The target is a protein known as Coil containing protein, possibly just one domain of it.

Target sequence: MSEVEKKREKLIGSIEKLTIALDEAKEEYKAFCQENPYEAPKQPTIHELRMMREKLGESKNEEHDKANKAAARRVERNKTIADAKGE

Starting nanobody, numbered sequentially along the chain: QVQLVETGGGLVQAGGSLRLSCAASGRTISTYRMAWFRQAPGTEREFVALIYLLGTTKYADSVKGRFVISRDNDKNMAYLQMNSLKSEDTAIYYCGAVELLSGSYYLGPSEYAYWGQGTQVTVSS

A model of the two together, with the target as the first chain:
């Protein structure tokens, strides 16, 4: 085997080793992202809104609590529809 | 540059076997990663198997344990041995090649620079 061919084989081997490692890392990242999609920003819970209102000295309002629950449910539903469409 | 021709497809009963061949010409495949993809009607081309230059292999989960990819650089050939065939394996099978220096993502069909014309595999129940 010529010195040129020995060098060629060494370079090919070096590139292949790194390519396999990169491909494996990409697959791991892809699998992680499928199981852990970025979450939409969370809406405050009814408890959190109640605590914020008491801290500011405002009276509790049960109708506000119902509205916040409905909004949170809508946000979660809209995300589920988008995911089902493959976006 | 490199030209690929798939052969070995046909009609086979479920549980049967087929061996696909991919003949390359124009250039040696010794610096190419070789892969098989398949496409059923109305679907996108999907990854089946990949063999790297030094012989490391990867498979889609749906074919693991049933299919074996191999290469013979001296004959400029790649192969796909398909065993325990199922009706879900019915598709056109494509051989693909991508050169060592490509920075492409390896599992996507858009990452492969060269494709054959495909060979039909039909598995009857």
């Amino acid at each position: 085997m010529s010195e040129v061919e020995k060098k060629r084989e060494k370079l090919i081997g070096s590139i292949e080793k790194l390519t396999i490692a990169l491909d494996e890392a990409k697959e791991e990242y892809k699998a992680f992202c499928q199981e852990n999609p970025y979450e939409a920003p969370k809406q405050p819970t009814i408890h959190e809104l109640r605590m914020m209102r008491e801290k500011l000295g405002e009276s509790k309002n049960e109708e506000h609590d119902k509205a916040n629950k409905a909004a949170a449910r809508r946000v979660e539903r809209n995300k589920t529809i988008a995911d089902a469409k493959g976006e | 540059q490199v030209q690929l021709v798939e052969t070995g497809g046909g009609l086979v009963q479920a549980g049967g076997s087929l061996r696909l061949s991919c003949a390359a010409s124009g250039r040696t495949i010794s610096t190419y990663r070789m892969a098989w993809f398949r496409q059923a009607p109305g679907t996108e081309r999907e990854f089946v198997a990949l063999i790297y230059l030094l012989g490391t292999t990867k498979y889609a989960d749906s074919v693991k344990g049933r299919f074996v990819i191999s290469r013979d650089n001296d004959k400029n050939m790649a192969y796909l041995q398909m065993n325990s065939l199922k009706s879900e394996d019915t598709a056109i099978y494509y051989c693909g090649a991508v050169e060592l220096l490509s920075g492409s993502y390896y599992l996507g069909p858009s990452e492969y620079a060269y494709w054959g014309q495909g060979t039909q595999v039909t598995v009857s129940s």

Every structure and outcome here comes from computation, and none from measurement.

Is p.Leu53Lys with p.Leu54Arg predicted to improve binding, or is it a liability? It's a liability. These swaps put positive charges in place of greasy side chains in the binder's CDR2 loop. Neither the start nor the variant docks convincingly, so no contact can explain the loss, and the start remains the running best.

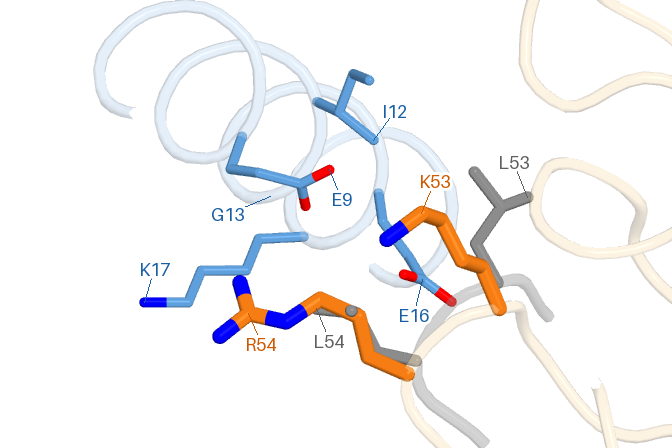
Swaps p.Leu53Lys and p.Leu54Arg near target Ile12, Gly13 and Glu16, with old side chains gray, new ones orange and target residues blue. Throughout, dashed lines are the polar contacts of just the one model drawn; only those that persist from model to model count as bonds in the text.

Is the variant with p.Arg33Lys and p.Thr56Ala likely to gain or lose affinity? Likely neither. The CDR1 swap keeps a positive charge, and the CDR2 swap trims away a hydroxyl and a methyl. The binder's placement stays uncertain, and neither swap is kept.

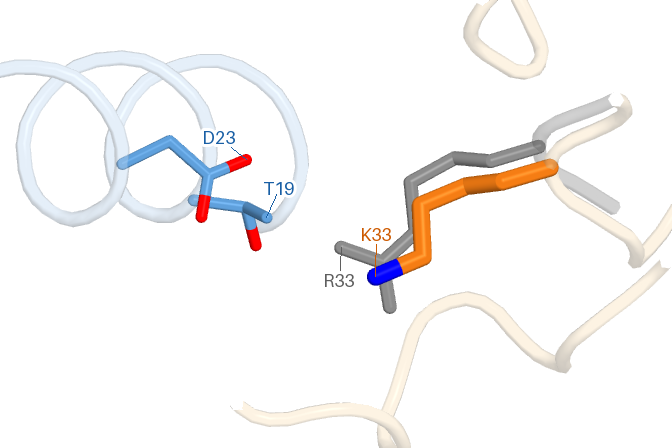
Swap p.Arg33Lys with target Thr19 and Asp23.

Would you expect p.Tyr52Lys with p.Ser104His to improve on the running best? No, the prediction is a step backward. CDR2 trades an aromatic ring for a flexible, charged chain, while CDR3 gains an imidazole. With no reliable pose, we cannot say which matters.

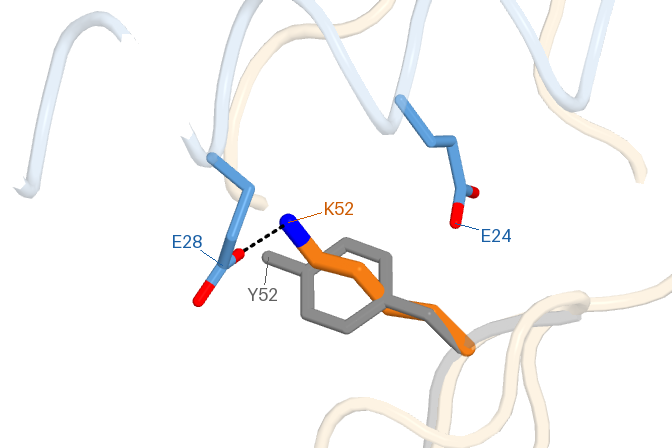
Swap p.Tyr52Lys with target Glu24 and Glu28, the old binder laid onto the new pose.

Does p.Ser104Asp with p.Tyr106Ala help predicted binding, or hurt it? It hurts. CDR3 acquires a negative charge and loses a broad ring that could cover target surface. There is still no trustworthy complex in which to examine either change.

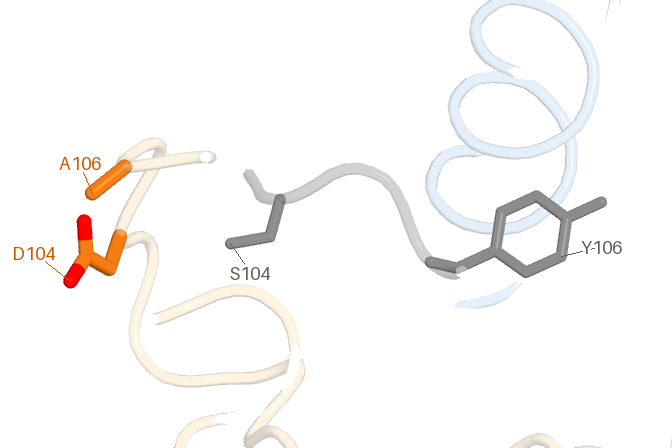
Swaps p.Ser104Asp and p.Tyr106Ala, the old binder laid onto the new pose, with no target residue close enough to draw.

Is the p.Leu100Phe variant likely to gain or lose affinity? Its affinity probably holds. This CDR3 position stays hydrophobic and becomes aromatic, but that alone does not settle the binder onto the target. The swap is set aside.

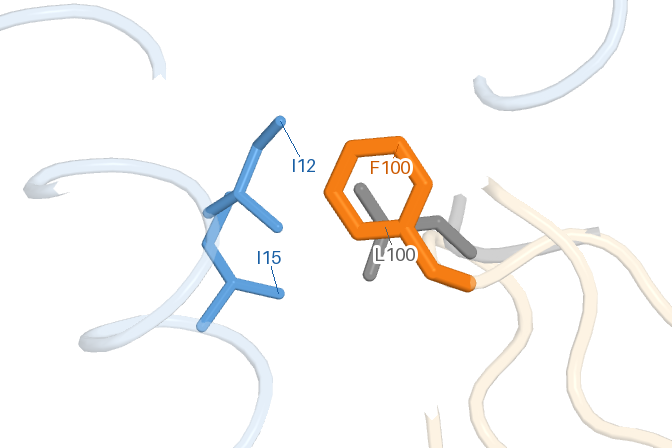
Swap p.Leu100Phe with target Ile12 and Ile15, the old binder laid onto the new pose.

Is p.Leu53Tyr with p.Leu101Ile predicted to be an improvement on the running best? No, the two designs are roughly equal. A ring in CDR2 and a differently branched side chain in CDR3 leave the docking unresolved, so we stay with the start.

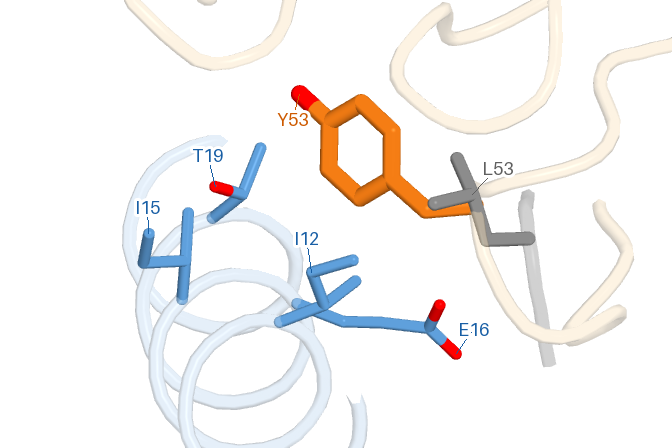
Swap p.Leu53Tyr with target Ile12, Ile15, Glu16 and Thr19.

Does p.Leu54Phe with p.Leu100Phe improve predicted binding, or is it a liability? It improves binding, and this variant becomes the running best. A credible pose now appears along a target helix. The binder's Phe54 lies against target Gly13 and Glu16, while its Phe100 rests on target Ile12 and Ile15.

Glycine has no side chain, so it leaves room for a flat ring to approach the helix, and isoleucines offer a ring greasy partners. Since p.Leu100Phe alone was neutral, we can infer that Phe54 is needed for the gain, though the rings may work together.

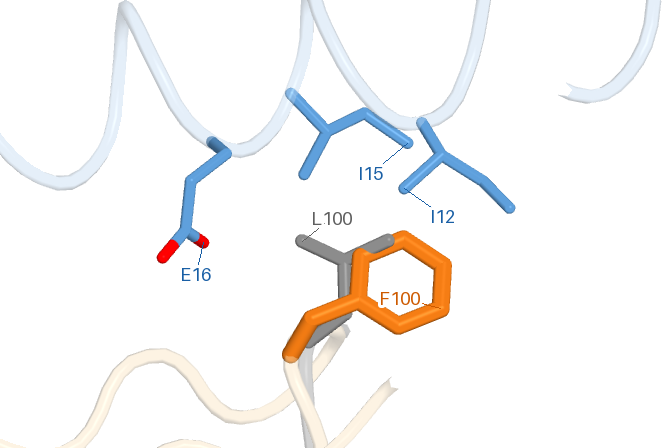
Swap p.Leu100Phe with target Ile12, Ile15 and Glu16.

Is the variant with p.Arg33Met and p.Leu101Ile likely to gain or lose affinity? Likely to lose it. The binder's Arg33 formed a salt bridge with target Glu16 and leaned on Thr19, whereas Met33 finds no steady partner. Its Ile101 does sit against target Ile15, which Leu101 only grazed. Amid other shifts, binder Lys58 and Tyr106 lose their polar links to target Glu27. The loss cannot be pinned on either swap, and both are dropped.

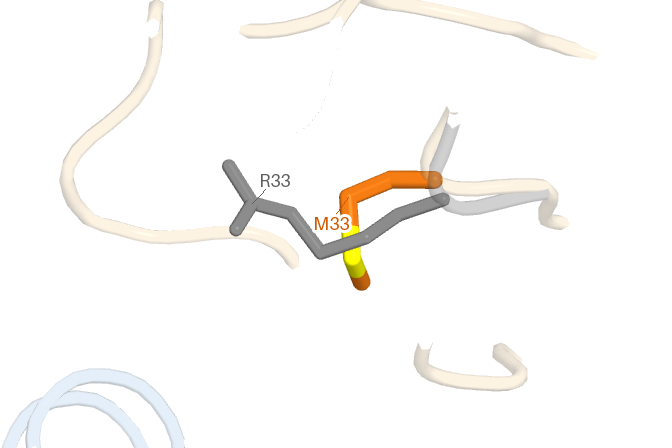
Swap p.Arg33Met, the old binder laid onto the new pose, with no target residue close enough to draw.

Would you expect p.Arg33Tyr to improve on the running best? Yes, it is a predicted improvement and is carried forward. The binder's Tyr33 gives up the salt bridge to target Glu16 but keeps the packing on Thr19. Binder Phe54 now reaches target Ile12 and makes a backbone hydrogen bond to Glu16, although binder Lys58 loses its bridge to target Glu27 and binder Tyr105 loses some packing.

So a charge at position 33 is dispensable. A stiff ring may cover the target's threonine more steadily than a flexible chain does.

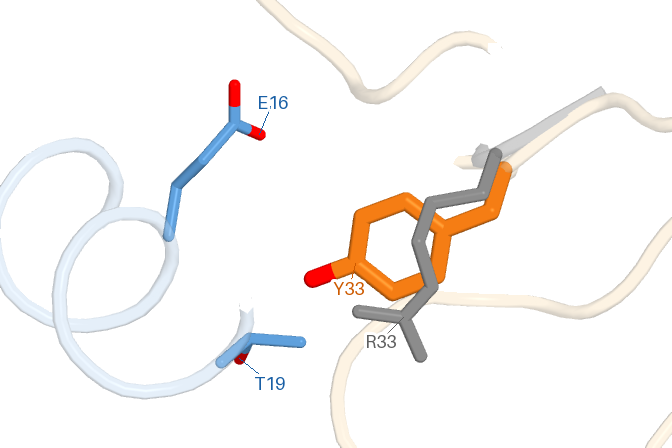
Swap p.Arg33Tyr with target Glu16 and Thr19.

Does p.Leu53Ile with p.Gly108Asp help predicted binding, or hurt it? It helps, and both swaps join the running best. The binder's Ile53 keeps the backbone hydrogen bond to target Glu16 but loses leucine's packing there. Position 108, in CDR3, makes no lasting contact before or after.

The gains lie elsewhere: binder Lys58 recovers its salt bridge to target Glu27, and binder Tyr105 settles against target Asp23 and Lys30 while releasing a hydrogen bond to Glu27. The effect may come through loop shape, and neither swap can take the credit alone.

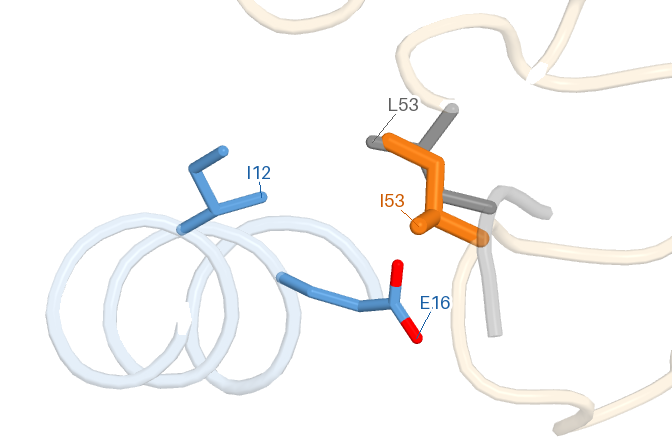
Swap p.Leu53Ile with target Ile12 and Glu16.

Is the variant with p.Phe54Met and p.Tyr106Trp likely to gain or lose affinity? Likely to lose a great deal. The binder's Met54 still holds target Glu16 but no longer covers Ile12 and Gly13. Its Tyr106 lay on target Thr19 and Asp23, with a backbone hydrogen bond to the latter; Trp106 loses Thr19 and that bond, lying instead on Asp23 and Glu27. Either the missing flat ring or the bulkier one could be spoiling the fit.

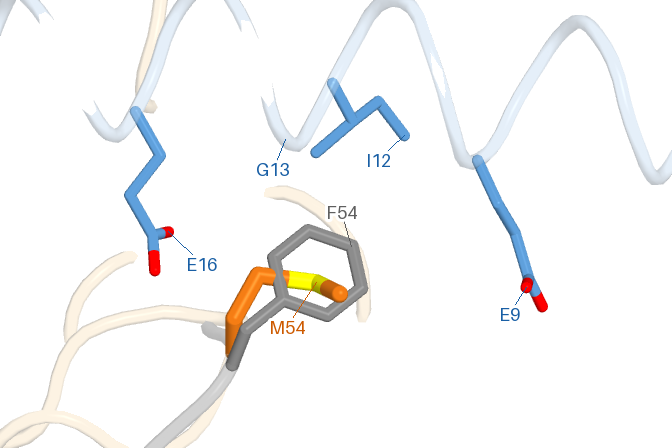
Swap p.Phe54Met with target Glu9, Ile12, Gly13 and Glu16.

Is p.Phe100His predicted to be an improvement on the running best? No, it is a large step backward. Where the binder's Phe100 covered target Ile12 and Ile15, His100 makes no stable contact. Binder Leu101 also slips from target Ile15 to Thr19, and binder Tyr33 loses Thr19. Histidine is a ring too, but a smaller, polar one, which suggests that this patch calls for hydrophobic surface.

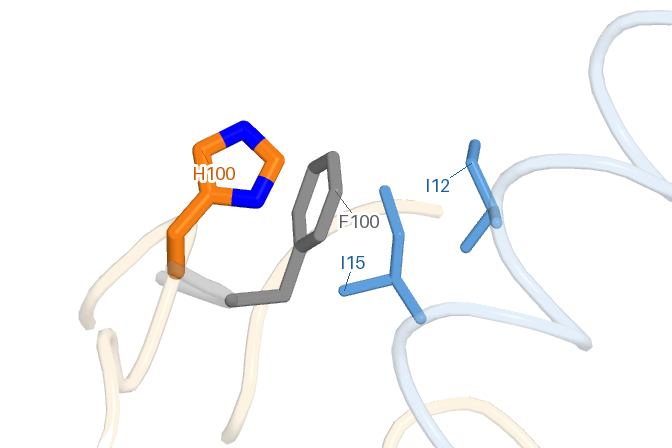
Swap p.Phe100His with target Ile12 and Ile15.

Does p.Thr31Leu with p.Tyr52Phe improve predicted binding, or is it a liability? It's a serious liability, and the model can no longer place the binder reliably. The binder's Thr31, in CDR1, only brushed target Ile12. Its Tyr52 packed against target Glu16 and Ile20 and hydrogen-bonded to Asp23. Phenylalanine lacks the hydroxyl for that bond, a plausible cause, though the larger Leu31 may also interfere.

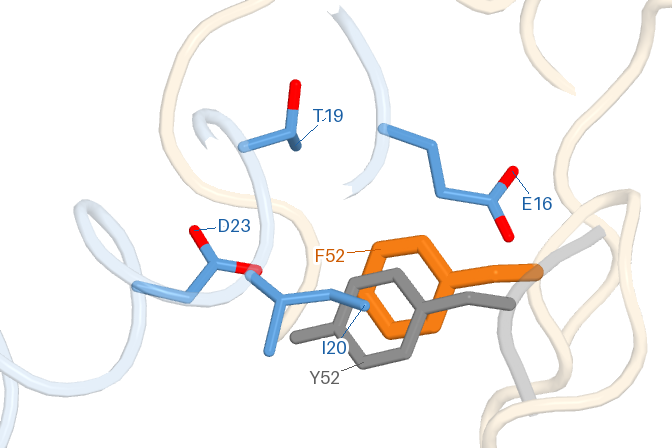
Swap p.Tyr52Phe with target Glu16, Thr19, Ile20 and Asp23.

Is the p.Tyr105Trp variant likely to gain or lose affinity? Likely to lose it. Like the tyrosine, the binder's Trp105 lies across target Asp23, Lys26, Glu27 and Lys30, and it even adds a hydrogen bond to the backbone of Asp23. Next door, however, binder Ser104 loses a hydrogen bond to target Lys26. The larger ring may disturb its neighbor, but the contacts explain this loss only in part.

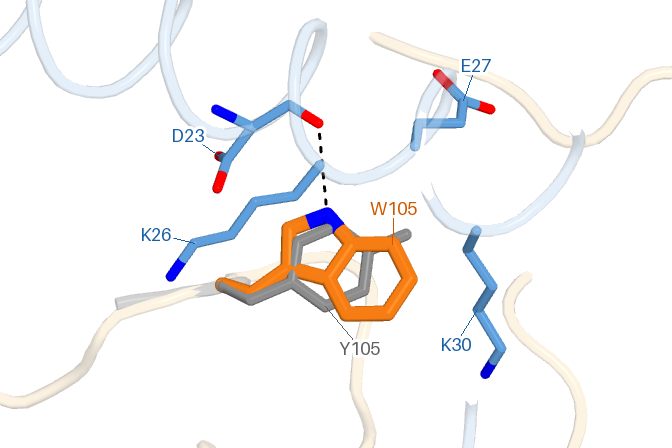
Swap p.Tyr105Trp with target Asp23, Lys26, Glu27 and Lys30.

Would you expect p.Tyr33Arg with p.Leu107Ala to improve on the running best? No, it is predicted to be far worse. The binder's restored Arg33 scarcely reaches target Thr19, and its Ala107 loses the contact that leucine made with target Asp23 and Glu27. Binder Ser104 also lets go of target Lys26, though other CDR3 residues pick up new bonds. Arginine already trailed tyrosine at position 33, so the alanine need not account for the whole drop.

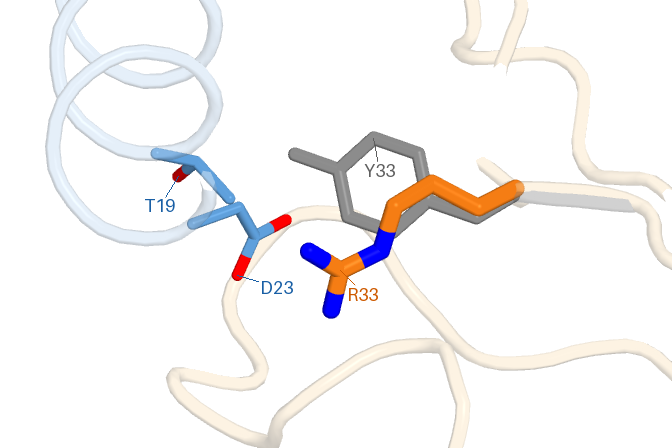
Swap p.Tyr33Arg with target Thr19 and Asp23, the old binder laid onto the new pose.

Does p.Ile53Leu with p.Leu107Thr help predicted binding, or hurt it? It hurts badly. The binder's Leu53 keeps the backbone bond to target Glu16 and adds packing there. Its Thr107 trades leucine's packing on target Asp23 and Glu27 for a hydrogen bond to Glu27, and binder Lys58 loses its salt bridge to that same residue.

Both variants that shrink Leu107 fare poorly, perhaps because even charged target residues have carbon stems worth covering. Each carries a second swap, so this remains an inference.

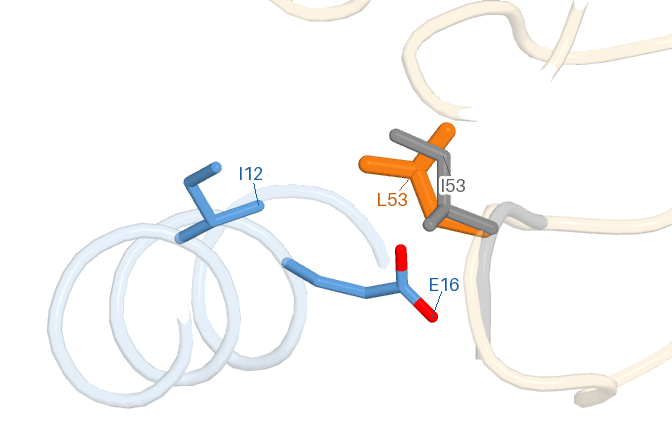
Swap p.Ile53Leu with target Ile12 and Glu16, the old binder laid onto the new pose.

Is the p.Phe54Leu variant likely to gain or lose affinity? Likely to lose it, by a wide margin. The binder's Leu54 still meets target Ile12 and Glu16 and keeps the backbone hydrogen bond, but it misses Gly13. This swap stands alone, so it shows that the phenylalanine itself matters. Methionine missed Gly13 too, which supports the idea that this shallow spot suits a flat ring.

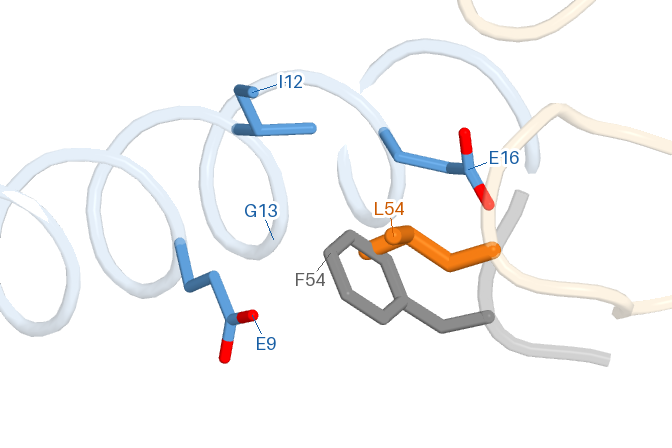
Swap p.Phe54Leu with target Glu9, Ile12, Gly13 and Glu16.

Is p.Tyr52Asn predicted to be an improvement on the running best? No, it falls far behind, and the pose becomes unreliable. Asparagine can form hydrogen bonds, but it is probably too short to cover target Glu16 and Ile20 and reach Asp23 as the binder's Tyr52 did. Read alongside the phenylalanine variant, this suggests that both ring and hydroxyl count.

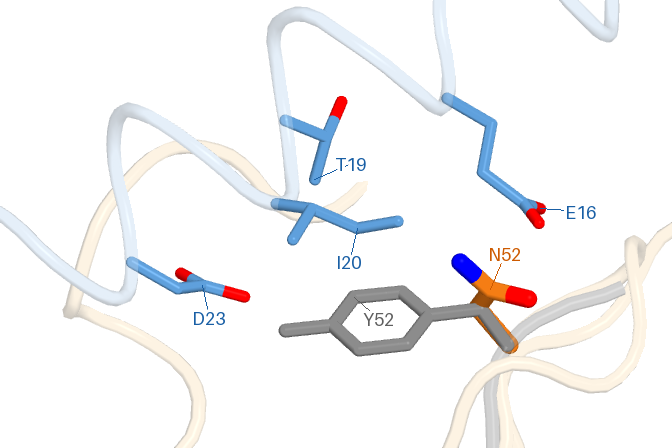
Swap p.Tyr52Asn with target Glu16, Thr19, Ile20 and Asp23, the variant laid onto the earlier design's pose.

Does p.Ile53Leu with p.Phe54Leu improve predicted binding, or is it a liability? It's a liability. Both binder positions keep their backbone bonds to target Glu16, but Leu54 loses target Ile12 and Gly13. The drop is milder than with p.Phe54Leu alone, which the contacts do not explain, and it warns us against assuming that isoleucine always beats leucine at position 53.

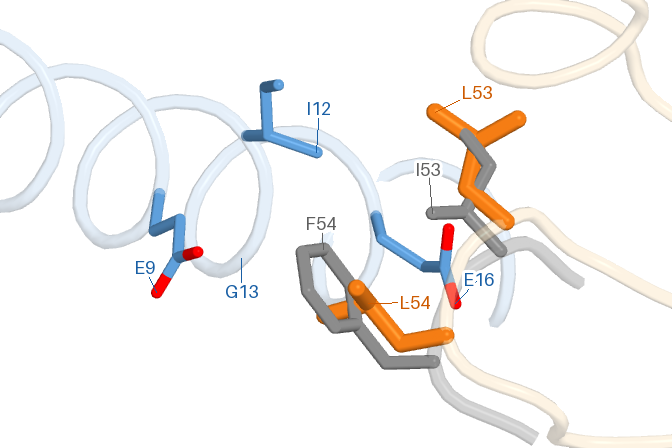
Swaps p.Ile53Leu and p.Phe54Leu with target Glu9, Ile12, Gly13 and Glu16.

The best design overall carries p.Arg33Tyr, p.Leu53Ile, p.Leu54Phe, p.Leu100Phe and p.Gly108Asp. It is predicted to bind far better than the start, with moderate confidence in the modelled interface.

Its sequence is: QVQLVETGGGLVQAGGSLRLSCAASGRTISTYYMAWFRQAPGTEREFVALIYIFGTTKYADSVKGRFVISRDNDKNMAYLQMNSLKSEDTAIYYCGAVEFLSGSYYLDPSEYAYWGQGTQVTVSS

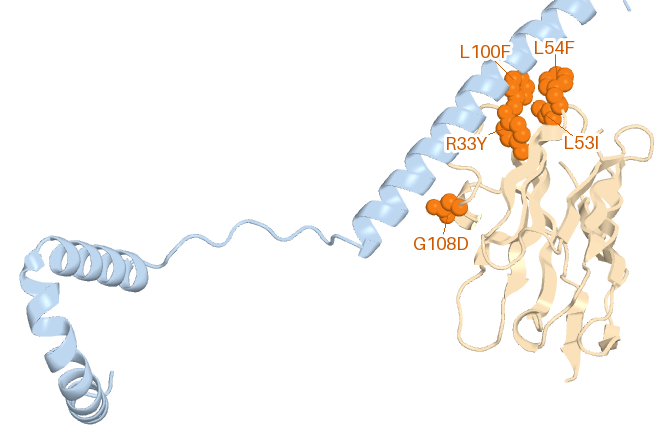
The whole final complex, with the target pale blue, the binder pale orange and side chains that differ from the start as orange spheres.

So what does this target want from a binder? The predictions favor covering its helix from Ile12 to Lys30, largely with aromatic side chains. At one end, they favor binder Phe54 over target Ile12, Gly13 and Glu16, with binder Phe100 on target Ile12 and Ile15 and binder Leu101 alongside. The backbone at binder positions 53 and 54 bonds to target Glu16.

In the middle, they favor binder Tyr33 on target Thr19, and binder Tyr52 spanning target Glu16 and Ile20 while bonding to Asp23. Binder Thr56 adds packing on target Ile20. Toward the charged end, binder Tyr105, Tyr106 and Leu107 supply packing around target Asp23, while binder Ser104 bonds to target Lys26 and binder Lys58 pairs with target Glu27.

The predictions disfavor non-aromatic side chains at binder position 54, a polar ring at 100, replacing Tyr52, and tryptophan at 105. Less certainly, since those swaps came in pairs, they disfavor enlarging Tyr106 or shrinking Leu107. Although this helix is rich in charge, the models reward well-fitted packing, and an extra salt bridge or hydrogen bond is no guarantee of a gain.